Target, a YCII-related domain-containing protein from Streptococcus gallolyticus: MFTMDVVIKNHLIPDDKRDELFEKHAQWVQENYDSGAFLLMGPYTTKEMTGLIIGQADSKVAIEAIAQADAFYPDYADYVINEFNINKINPKIAEIK

Starting antibody Fv: VH: EVQLLESGGGLVRPGGSLRLSCAASEFTIGDNSMVWVRQAPGKGLEWVSAISGEGGNTYYADSVKSRFTISRDNSKNTLYLQMNSLRAEDTAVYYCARALNGFTQEADLWGRGTLVTVSS VL: QSVLTQPPSVSAAPGQKVAVSCSGSSSNLKYTGVSWYQQLPGTAPKLLIYDDNWRPSGIPDRFSGSKSGTSATLGITGLQTGDEADYYCGTYKYSLQGRVFGGGTRLTVL

A model of the two together, with the target as the first chain:
Amino acid sequence: MFTMDVVIKNHLIPDDKRDELFEKHAQWVQENYDSGAFLLMGPYTTKEMTGLIIGQADSKVAIEAIAQADAFYPDYADYVINEFNINKINPKIAEIK
Amino acid sequence: EVQLLESGGGLVRPGGSLRLSCAASEFTIGDNSMVWVRQAPGKGLEWVSAISGEGGNTYYADSVKSRFTISRDNSKNTLYLQMNSLRAEDTAVYYCARALNGFTQEADLWGRGTLVTVSS
Amino acid sequence: QSVLTQPPSVSAAPGQKVAVSCSGSSSNLKYTGVSWYQQLPGTAPKLLIYDDNWRPSGIPDRFSGSKSGTSATLGITGLQTGDEADYYCGTYKYSLQGRVFGGGTRLTVL
């Protein structure tokens, strides 16, 4: 299990590439959601252009490969990755609306 | 109660200036992205400006760039819109709003609006 | 504002259902969440739906959102006379670093 903060460096993104890069980033998110690598995700309320991903992968190398596949890698985002073990899951997580 | 209240609207001649204020109660304005949205009489909604929570970065619609300045004073829990070089097409009700997040900034809490009329 | 297109008006009878459409380009609606706003006469807008289909707390489930490709729809069932309002779709546009709204749809309950 891992957490990943995707910290987008919005000020560095060229204006003429902005739509293309965000489109590819959205595709990257959708592909990893569909595969089950990304389990829970969303933007922070206070942090600008920063999202949290909670996900799963087989190894640290696999997690890093996922991050490196994002269109913002390496120049336009930082990826803060922390691995963790599950101790408890409250089943109410699936009922959050 | 959690509220936003705009003030500072009024009648001004073309080329004039106004400063709008938006006072927040029961939440901290500095922790949230905040937006200004305007609505010309009988017209639709137009996004005007935003300020981010963390970092205080500012964004503007092309129609107001260089003329309008968004800012906030966290000690007063108040958002501002400084409007300079006003034009007739700036006539609108101006809404202050809180954004849900710092990414796509959907407005979830709206003030009542304040009317700005730019007329000779 | 040319980015999002809504019909200028829709109407339906009390108790019926209605759909309000919002059309955009693939770069706006396909990859970014759609929000919907209700504006009752003489009032500020109110958020009904965000991120295509999520309802904020306090919004009744007779309001629903969906999106397919570059087209989004607000569905309203069990229409009431109090639902007469203007309805706006909105989305974020990354190239503008800001939000855009549709032109609005006037709902009449007859």
């Amino acid at each position: 299990m891992f957490t990943m903060d995707v910290v987008i460096k919005n000020h560095l993104i060229p204006d003429d590439k902005r739509d293309e890069l965000f489109e590819k980033h959205a595709q990257w998110v959708q592909e990893n959601y569909d595969s089950g690598a990304f389990l829970l995700m969303g933007p922070y309320t206070t942090k600008e252009m920063t999202g949290l991903i909670i996900g799963q992968a087989d190894s640290k190398v696999a997690i890093e490969a996922i991050a490196q596949a994002d269109a913002f890698y390496p120049d336009y985002a930082d990826y803060v990755i922390n691995e963790f073990n599950i101790n408890k899951i409250n089943p109410k997580i699936a009922e959050i609306k | 109660e959690v509220q936003l209240l705009e003030s500072g609207g009024g009648l001004v001649r073309p080329g004039g200036s106004l400063r709008l204020s938006c006072a927040a109660s029961e939440f901290t304005i500095g922790d949230n992205s905040m937006v200004w949205v305007r609505q010309a009489p009988g017209k639709g909604l137009e996004w005007v400006s935003a300020i981010s929570g963390e970092g205080g970065n500012t964004y503007y619609a092309d129609s107001v760039k260089s003329r309008f300045t968004i800012s906030r004073d966290n000690s007063k829990n108040t958002l501002y819109l400084q409007m300079n070089s006003l034009r007739a097409e700036d006539t609108a009700v101006y809404y202050c709003a809180r954004a849900l997040n710092g990414f796509t900034q959907e407005a979830d809490l709206w003030g009542r609006g304040t009317l700005v009329t730019v007329s000779s | 504002q040319s980015v999002l297109t809504q019909p200028p008006s829709v109407s339906a009878a009390p108790g019926q259902k209605v759909a309000v459409s919002c059309s955009g380009s693939s770069s706006n609606l396909k990859y970014t969440g759609v929000s919907w706003y209700q504006q009752l006469p003489g009032t500020a807008p109110k958020l009904l739906i965000y991120d295509d289909n999520w309802r904020p707390s306090g919004i009744p489930d007779r309001f629903s959102g969906s999106k397919s490709g570059t087209s989004a729809t607000l569905g309203i069932t069990g229409l009431q006379t109090g639902d007469e309002a203007d309805y706006y779709c909105g989305t974020y546009k990354y190239s503008l670093q800001g939000r855009v709204f549709g032109g609005g749809t006037r709902l009449t309950v007859l």

The site spans the target's helical residues R18, D19, F22, E23, A26 and Q27, the nearby I8 and N10, the stretch from P43 to M49, and the terminal K97. Antibody residues are labelled heavy-chain or light-chain and numbered sequentially along each chain; unlabelled residues belong to the target. All structures and outcomes here are computed, and none has been measured.

## Mutant 1

With heavy-chain G102→K and F103→S, predicted affinity falls sharply from the starting design, which remains the current lead. In that design's CDR-H3, heavy-chain G102 forms backbone hydrogen bonds with Y44 and M49, while heavy-chain F103 rests against I8, F22, P43 and M49. The mutant cannot be placed reliably. Lysine may crowd the backbone pairing, and serine offers little to a hydrophobic patch.

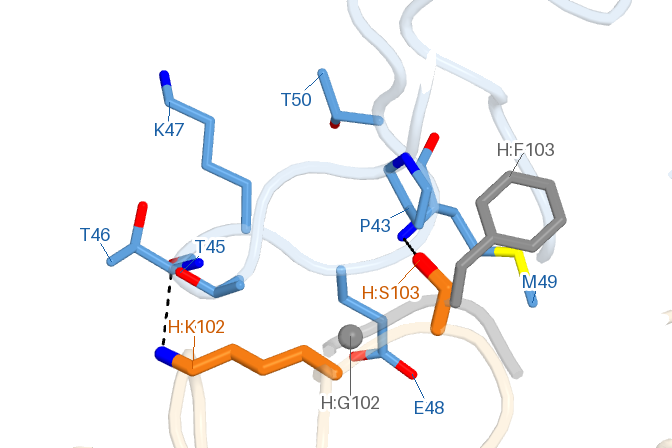
Heavy-chain G102→K and F103→S near P43 and M49, with old side chains gray, new ones orange and target residues blue. Throughout, dashed lines are the polar contacts of just the one model drawn; the description keeps to bonds found in a majority of the models.

## Mutant 2

Heavy-chain D31→F with light-chain Y94→W leaves predicted affinity about level, and neither is kept. The phenylalanine turns a glancing contact with T46 into packing, and the tryptophan adds M49 to the tyrosine's contacts with R18 and F22. Heavy-chain E54, however, loses its hold on T46 and K47, possibly cancelling those gains.

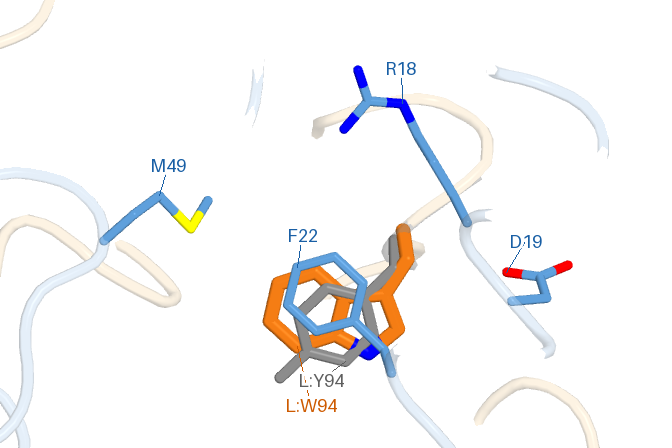
Light-chain Y94→W beside R18, F22 and M49.

## Mutant 3

Heavy-chain F103→W with light-chain Q97→N outperforms the current lead in silico and replaces it. Tryptophan keeps the phenylalanine's contacts and also reaches H25, T50 and G51, suggesting the hydrophobic patch had room to spare. In CDR-L3, asparagine retains the hydrogen bond to N10 and swaps packing against R18 for a hydrogen bond. Either edit could supply the gain.

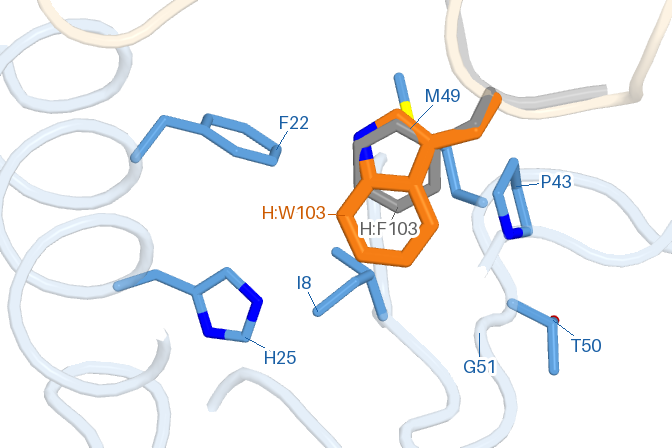
Heavy-chain F103→W among I8, F22, H25, P43, M49, T50 and G51.

## Mutant 4

Heavy-chain L100→H and N101→S are predicted to weaken binding greatly and are discarded. The contacts do not explain this: old and new residues alike graze T45 from the first position and lean on P43 from the second. These side chains may help shape CDR-H3.

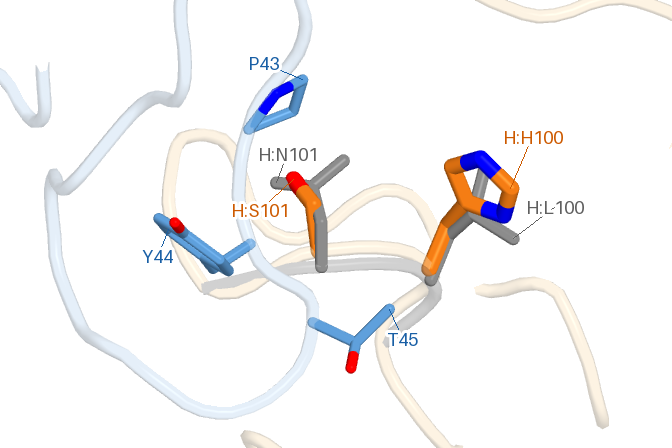
Heavy-chain L100→H and N101→S near P43, Y44 and T45.

## Mutant 5

Heavy-chain D31→A and light-chain S26→L make little difference to the modelled interaction, so the current lead stands. Alanine brushes T45 and T46 as aspartate does, and the light-chain position has no lasting target contact with either residue. Heavy-chain E54 loses its backbone bond to T46 without evident cost.

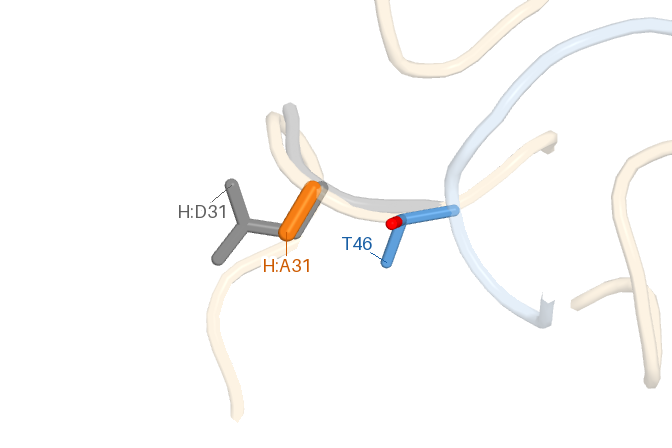
Heavy-chain D31→A beside T46.

## Mutant 6

With heavy-chain Q105→R and light-chain N53→D, the modelled interaction gets stronger, and both edits carry forward. Neither original residue engages the target consistently. The new CDR-L2 aspartate forms a salt bridge with K97, while the arginine only skims M49. Charge pairing is a plausible but unisolated cause, and the gain comes despite some lost packing on H25 and M49.

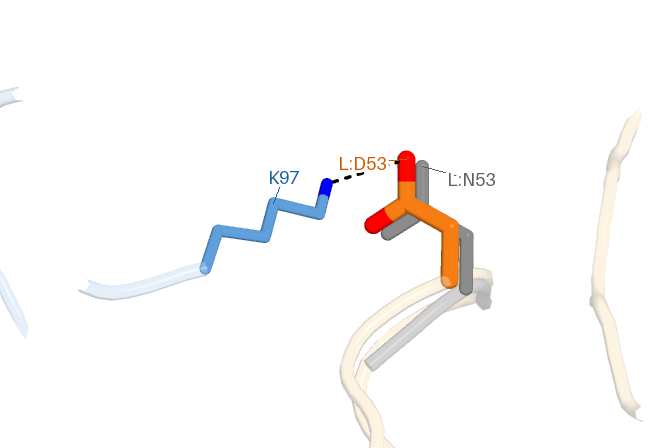
Light-chain N53→D beside K97.

## Mutant 7

A mutant carrying heavy-chain E54→W and light-chain Y94→R is expected to be a much weaker binder, and is dropped. No dependable binding mode emerges. Tryptophan cannot reproduce the CDR-H2 glutamate's salt bridge with K47, and arginine puts positive charge where tyrosine lay against R18 and F22.

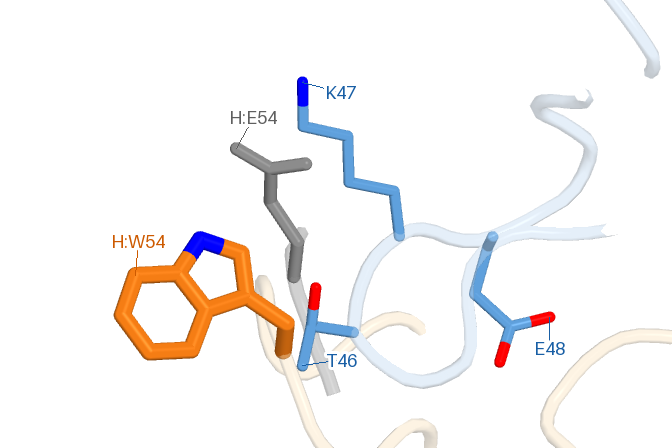
Heavy-chain E54→W near T46, K47 and E48.

## Mutant 8

Heavy-chain L100→E with light-chain N97→T underperforms badly in silico, leaving the current lead in place. The model finds no convincing complex. Threonine may be too short to preserve the hydrogen bond to N10, and glutamate charges a hydrophobic position that only grazed T45.

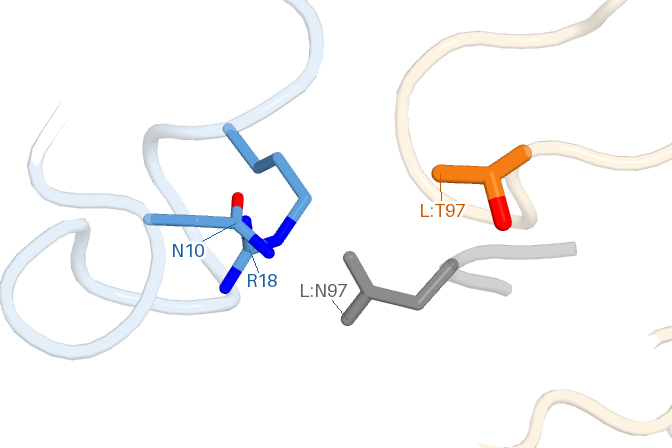
Light-chain N97→T near N10 and R18.

## Mutant 9

Predicted affinity falls steeply with heavy-chain D31→S and L100→S, which are set aside. Both original residues lie lightly against T45, yet the mutant has no settled position on the target. Since heavy-chain D31 has tolerated both phenylalanine and alanine, suspicion falls on the loss of leucine.

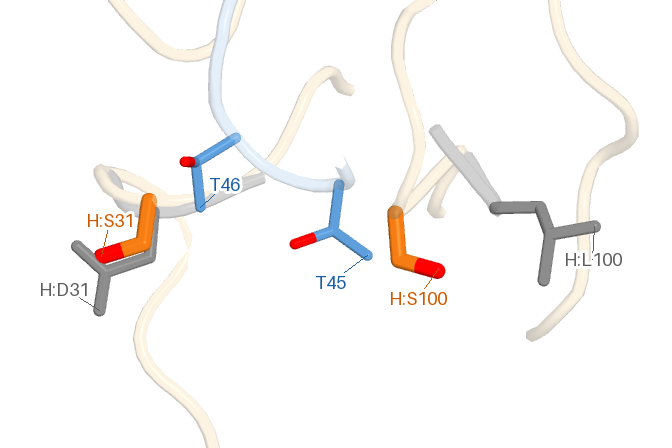
Heavy-chain D31→S and L100→S, overlaid on the earlier design's pose, near T45 and T46.

## Mutant 10

With heavy-chain L100→I and light-chain N97→L, the modelled interaction gets weaker, and the current lead stays. Isoleucine keeps the faint contact with T45. The new light-chain leucine leans on R18 but has no polar group to bond with N10. The drop is milder than with the polar replacements of heavy-chain L100, perhaps because isoleucine remains hydrophobic.

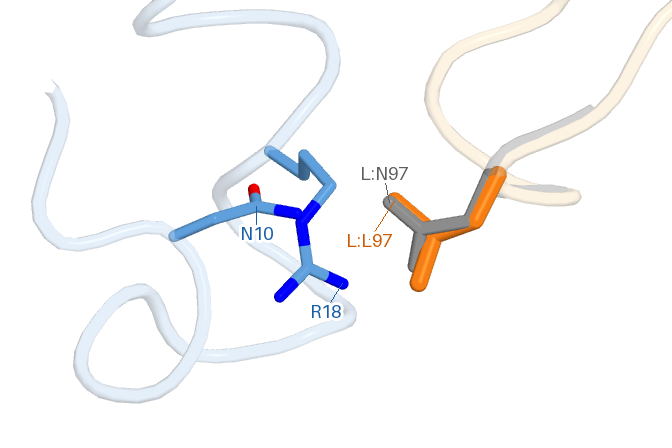
Light-chain N97→L beside N10 and R18.

## Mutant 11

Heavy-chain E54→D and light-chain Y94→R underperform by a wide margin in silico and are not retained. Aspartate preserves the charge but loses the contacts with T46 and K47, suggesting that reach matters. Arginine still lies against R18 and F22, though like charges may repel. Neighbours also loosen: light-chain S95 loses its backbone bond to D19, and heavy-chain S52 its packing on E48.

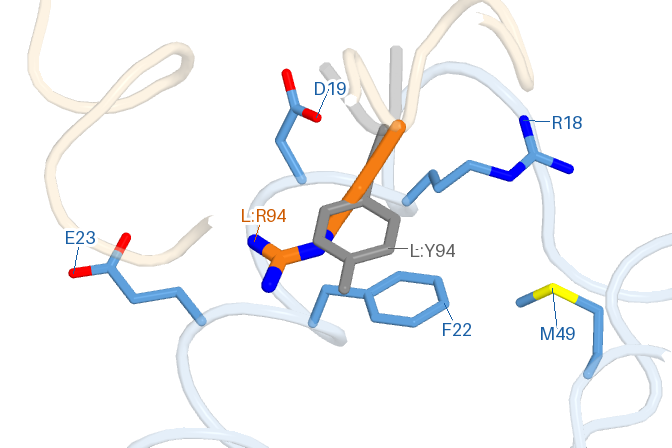
Light-chain Y94→R near R18, D19 and F22.

## Mutant 12

Heavy-chain S33→K with G102→S is predicted to weaken binding severely, so the current lead is unchanged. The complex cannot be modelled with confidence. Lysine adds bulk where a CDR-H1 serine skimmed T45, and even a small side chain in place of glycine may disturb the backbone bonds to Y44 and M49.

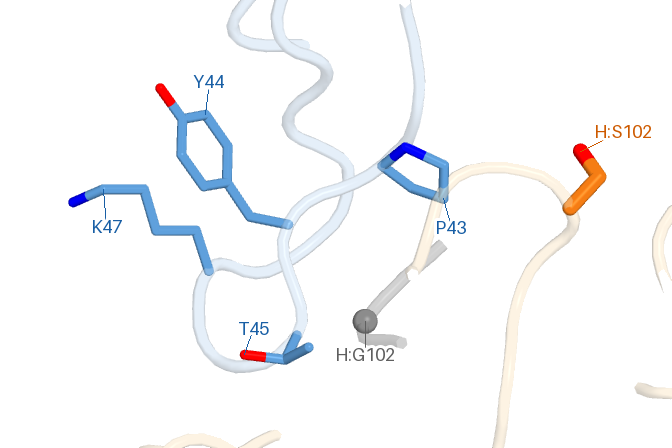
Heavy-chain G102→S, overlaid on the earlier design's pose, near P43, Y44 and T45.

## Mutant 13

Light-chain Y31→K and D53→Q lower predicted affinity and are left behind. In CDR-L1, lysine gains a salt bridge with E23 but gives up the tyrosine's packing on A26. Neutral glutamine loses the aspartate's salt bridge with K97. The new charge pair apparently does not repay these losses.

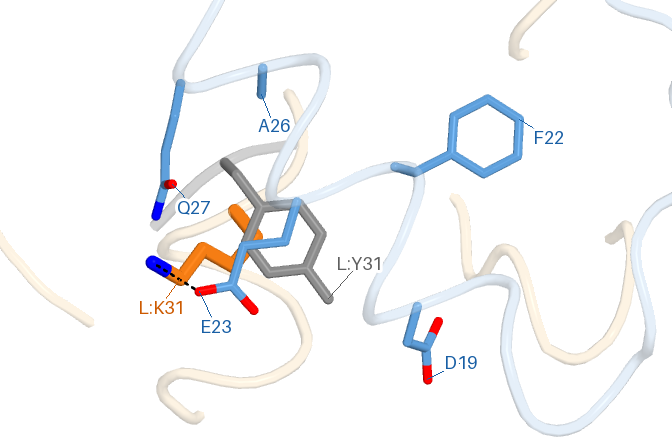
Light-chain Y31→K near E23, A26 and Q27.

## Mutant 14

Predicted affinity rises with heavy-chain D108→Y and light-chain T32→V, and this mutant becomes the current lead. Neither position contacts the target steadily before or after, so the contacts offer no explanation. The less polar side chains might help position CDR-H3 and CDR-L1.

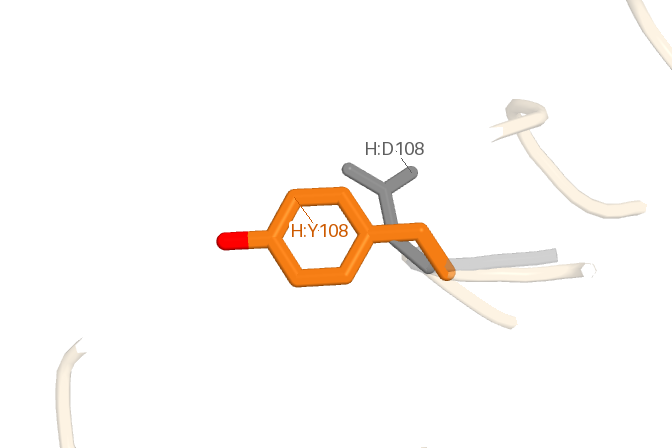
Heavy-chain D108→Y, with no target residue close enough to be drawn.

## Mutant 15

Heavy-chain W103→T with light-chain Y94→Q is expected to give a far weaker binder, and both are declined. No reliable complex forms in the model. The edits remove the two aromatic rings that meet F22, and small, polar threonine probably cannot cover the surface tryptophan spans from I8 to G51.

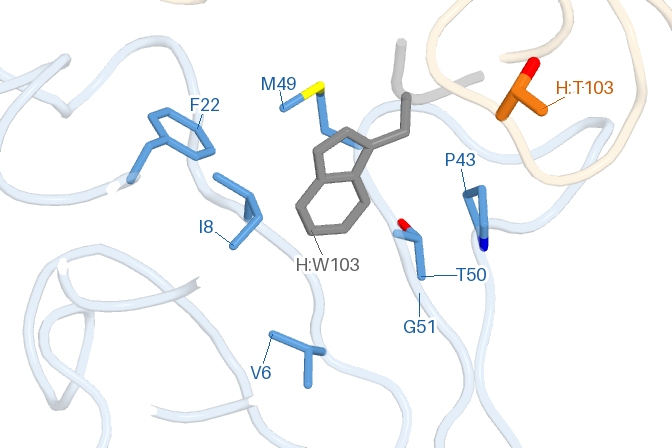
Heavy-chain W103→T, overlaid on the earlier design's pose, among I8, F22, P43, M49 and G51.

## Mutant 16

After heavy-chain Y59→N and light-chain W54→Q, the modelled interaction gets much weaker, and the current lead holds. Asparagine loses the tyrosine's packing and hydrogen bond with E48, while glutamine only brushes K97, where tryptophan packed. Heavy-chain S52 also loses its bond to E48, and heavy-chain E54 some contact with T46 and K47, suggesting that these CDR-H2 residues work together.

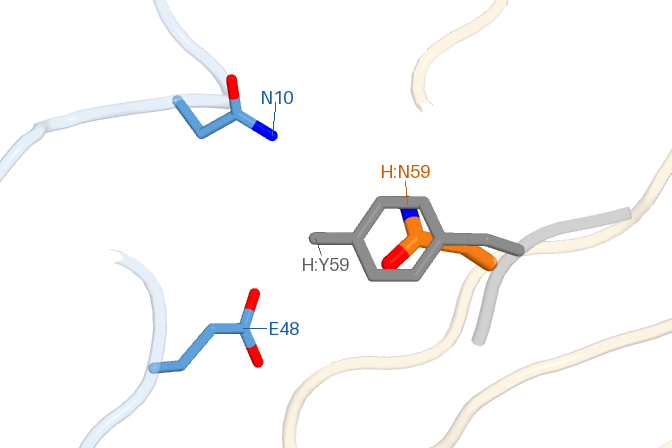
Heavy-chain Y59→N near N10 and E48.

## What the target wants

The best design is mutant 14, predicted to bind far more strongly than the start: VH: EVQLLESGGGLVRPGGSLRLSCAASEFTIGDNSMVWVRQAPGKGLEWVSAISGEGGNTYYADSVKSRFTISRDNSKNTLYLQMNSLRAEDTAVYYCARALNGWTREAYLWGRGTLVTVSS VL: QSVLTQPPSVSAAPGQKVAVSCSGSSSNLKYVGVSWYQQLPGTAPKLLIYDDDWRPSGIPDRFSGSKSGTSATLGITGLQTGDEADYYCGTYKYSLNGRVFGGGTRLTVL

It carries heavy-chain F103→W, Q105→R and D108→Y, and light-chain T32→V, N53→D and Q97→N. In its confidently modelled interface, heavy-chain R105 forms a salt bridge with E48.

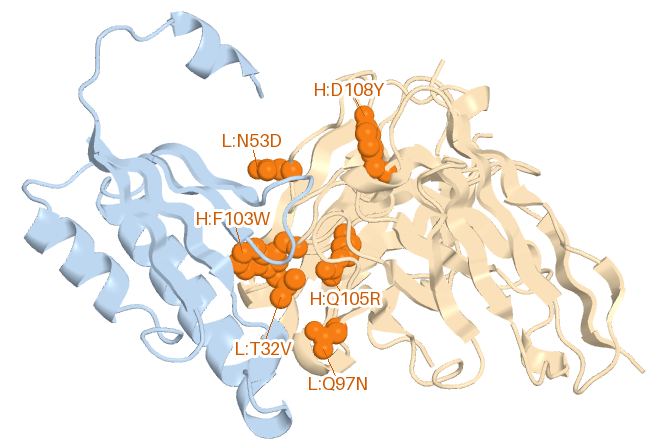
The final complex, with the target pale blue, the antibody pale orange and side chains that differ from the start shown as orange spheres.

Every edit was tested in a pair, so individual preferences are inferred. The predictions favor a large aromatic at heavy-chain 103 against I8, F22, P43 and M49, next to glycine at heavy-chain 102 for backbone pairing. They also favor keeping heavy-chain L100, despite its slight contact.

Around this core, E48 suits hydrogen-bonding partners at heavy-chain S52, N57 and Y59, along with heavy-chain R105. The lysines suit acids: heavy-chain E54 for K47, and light-chain D53, beside light-chain W54, for K97. The helical face is best served by aromatics at light-chain 31 and 94, and N10 and R18 by asparagine at light-chain 97.

The predictions disfavor replacing the interface aromatics with polar or charged residues, adding a side chain at heavy-chain 102, making heavy-chain 100 polar, and shortening or neutralizing the acids that reach the target's lysines.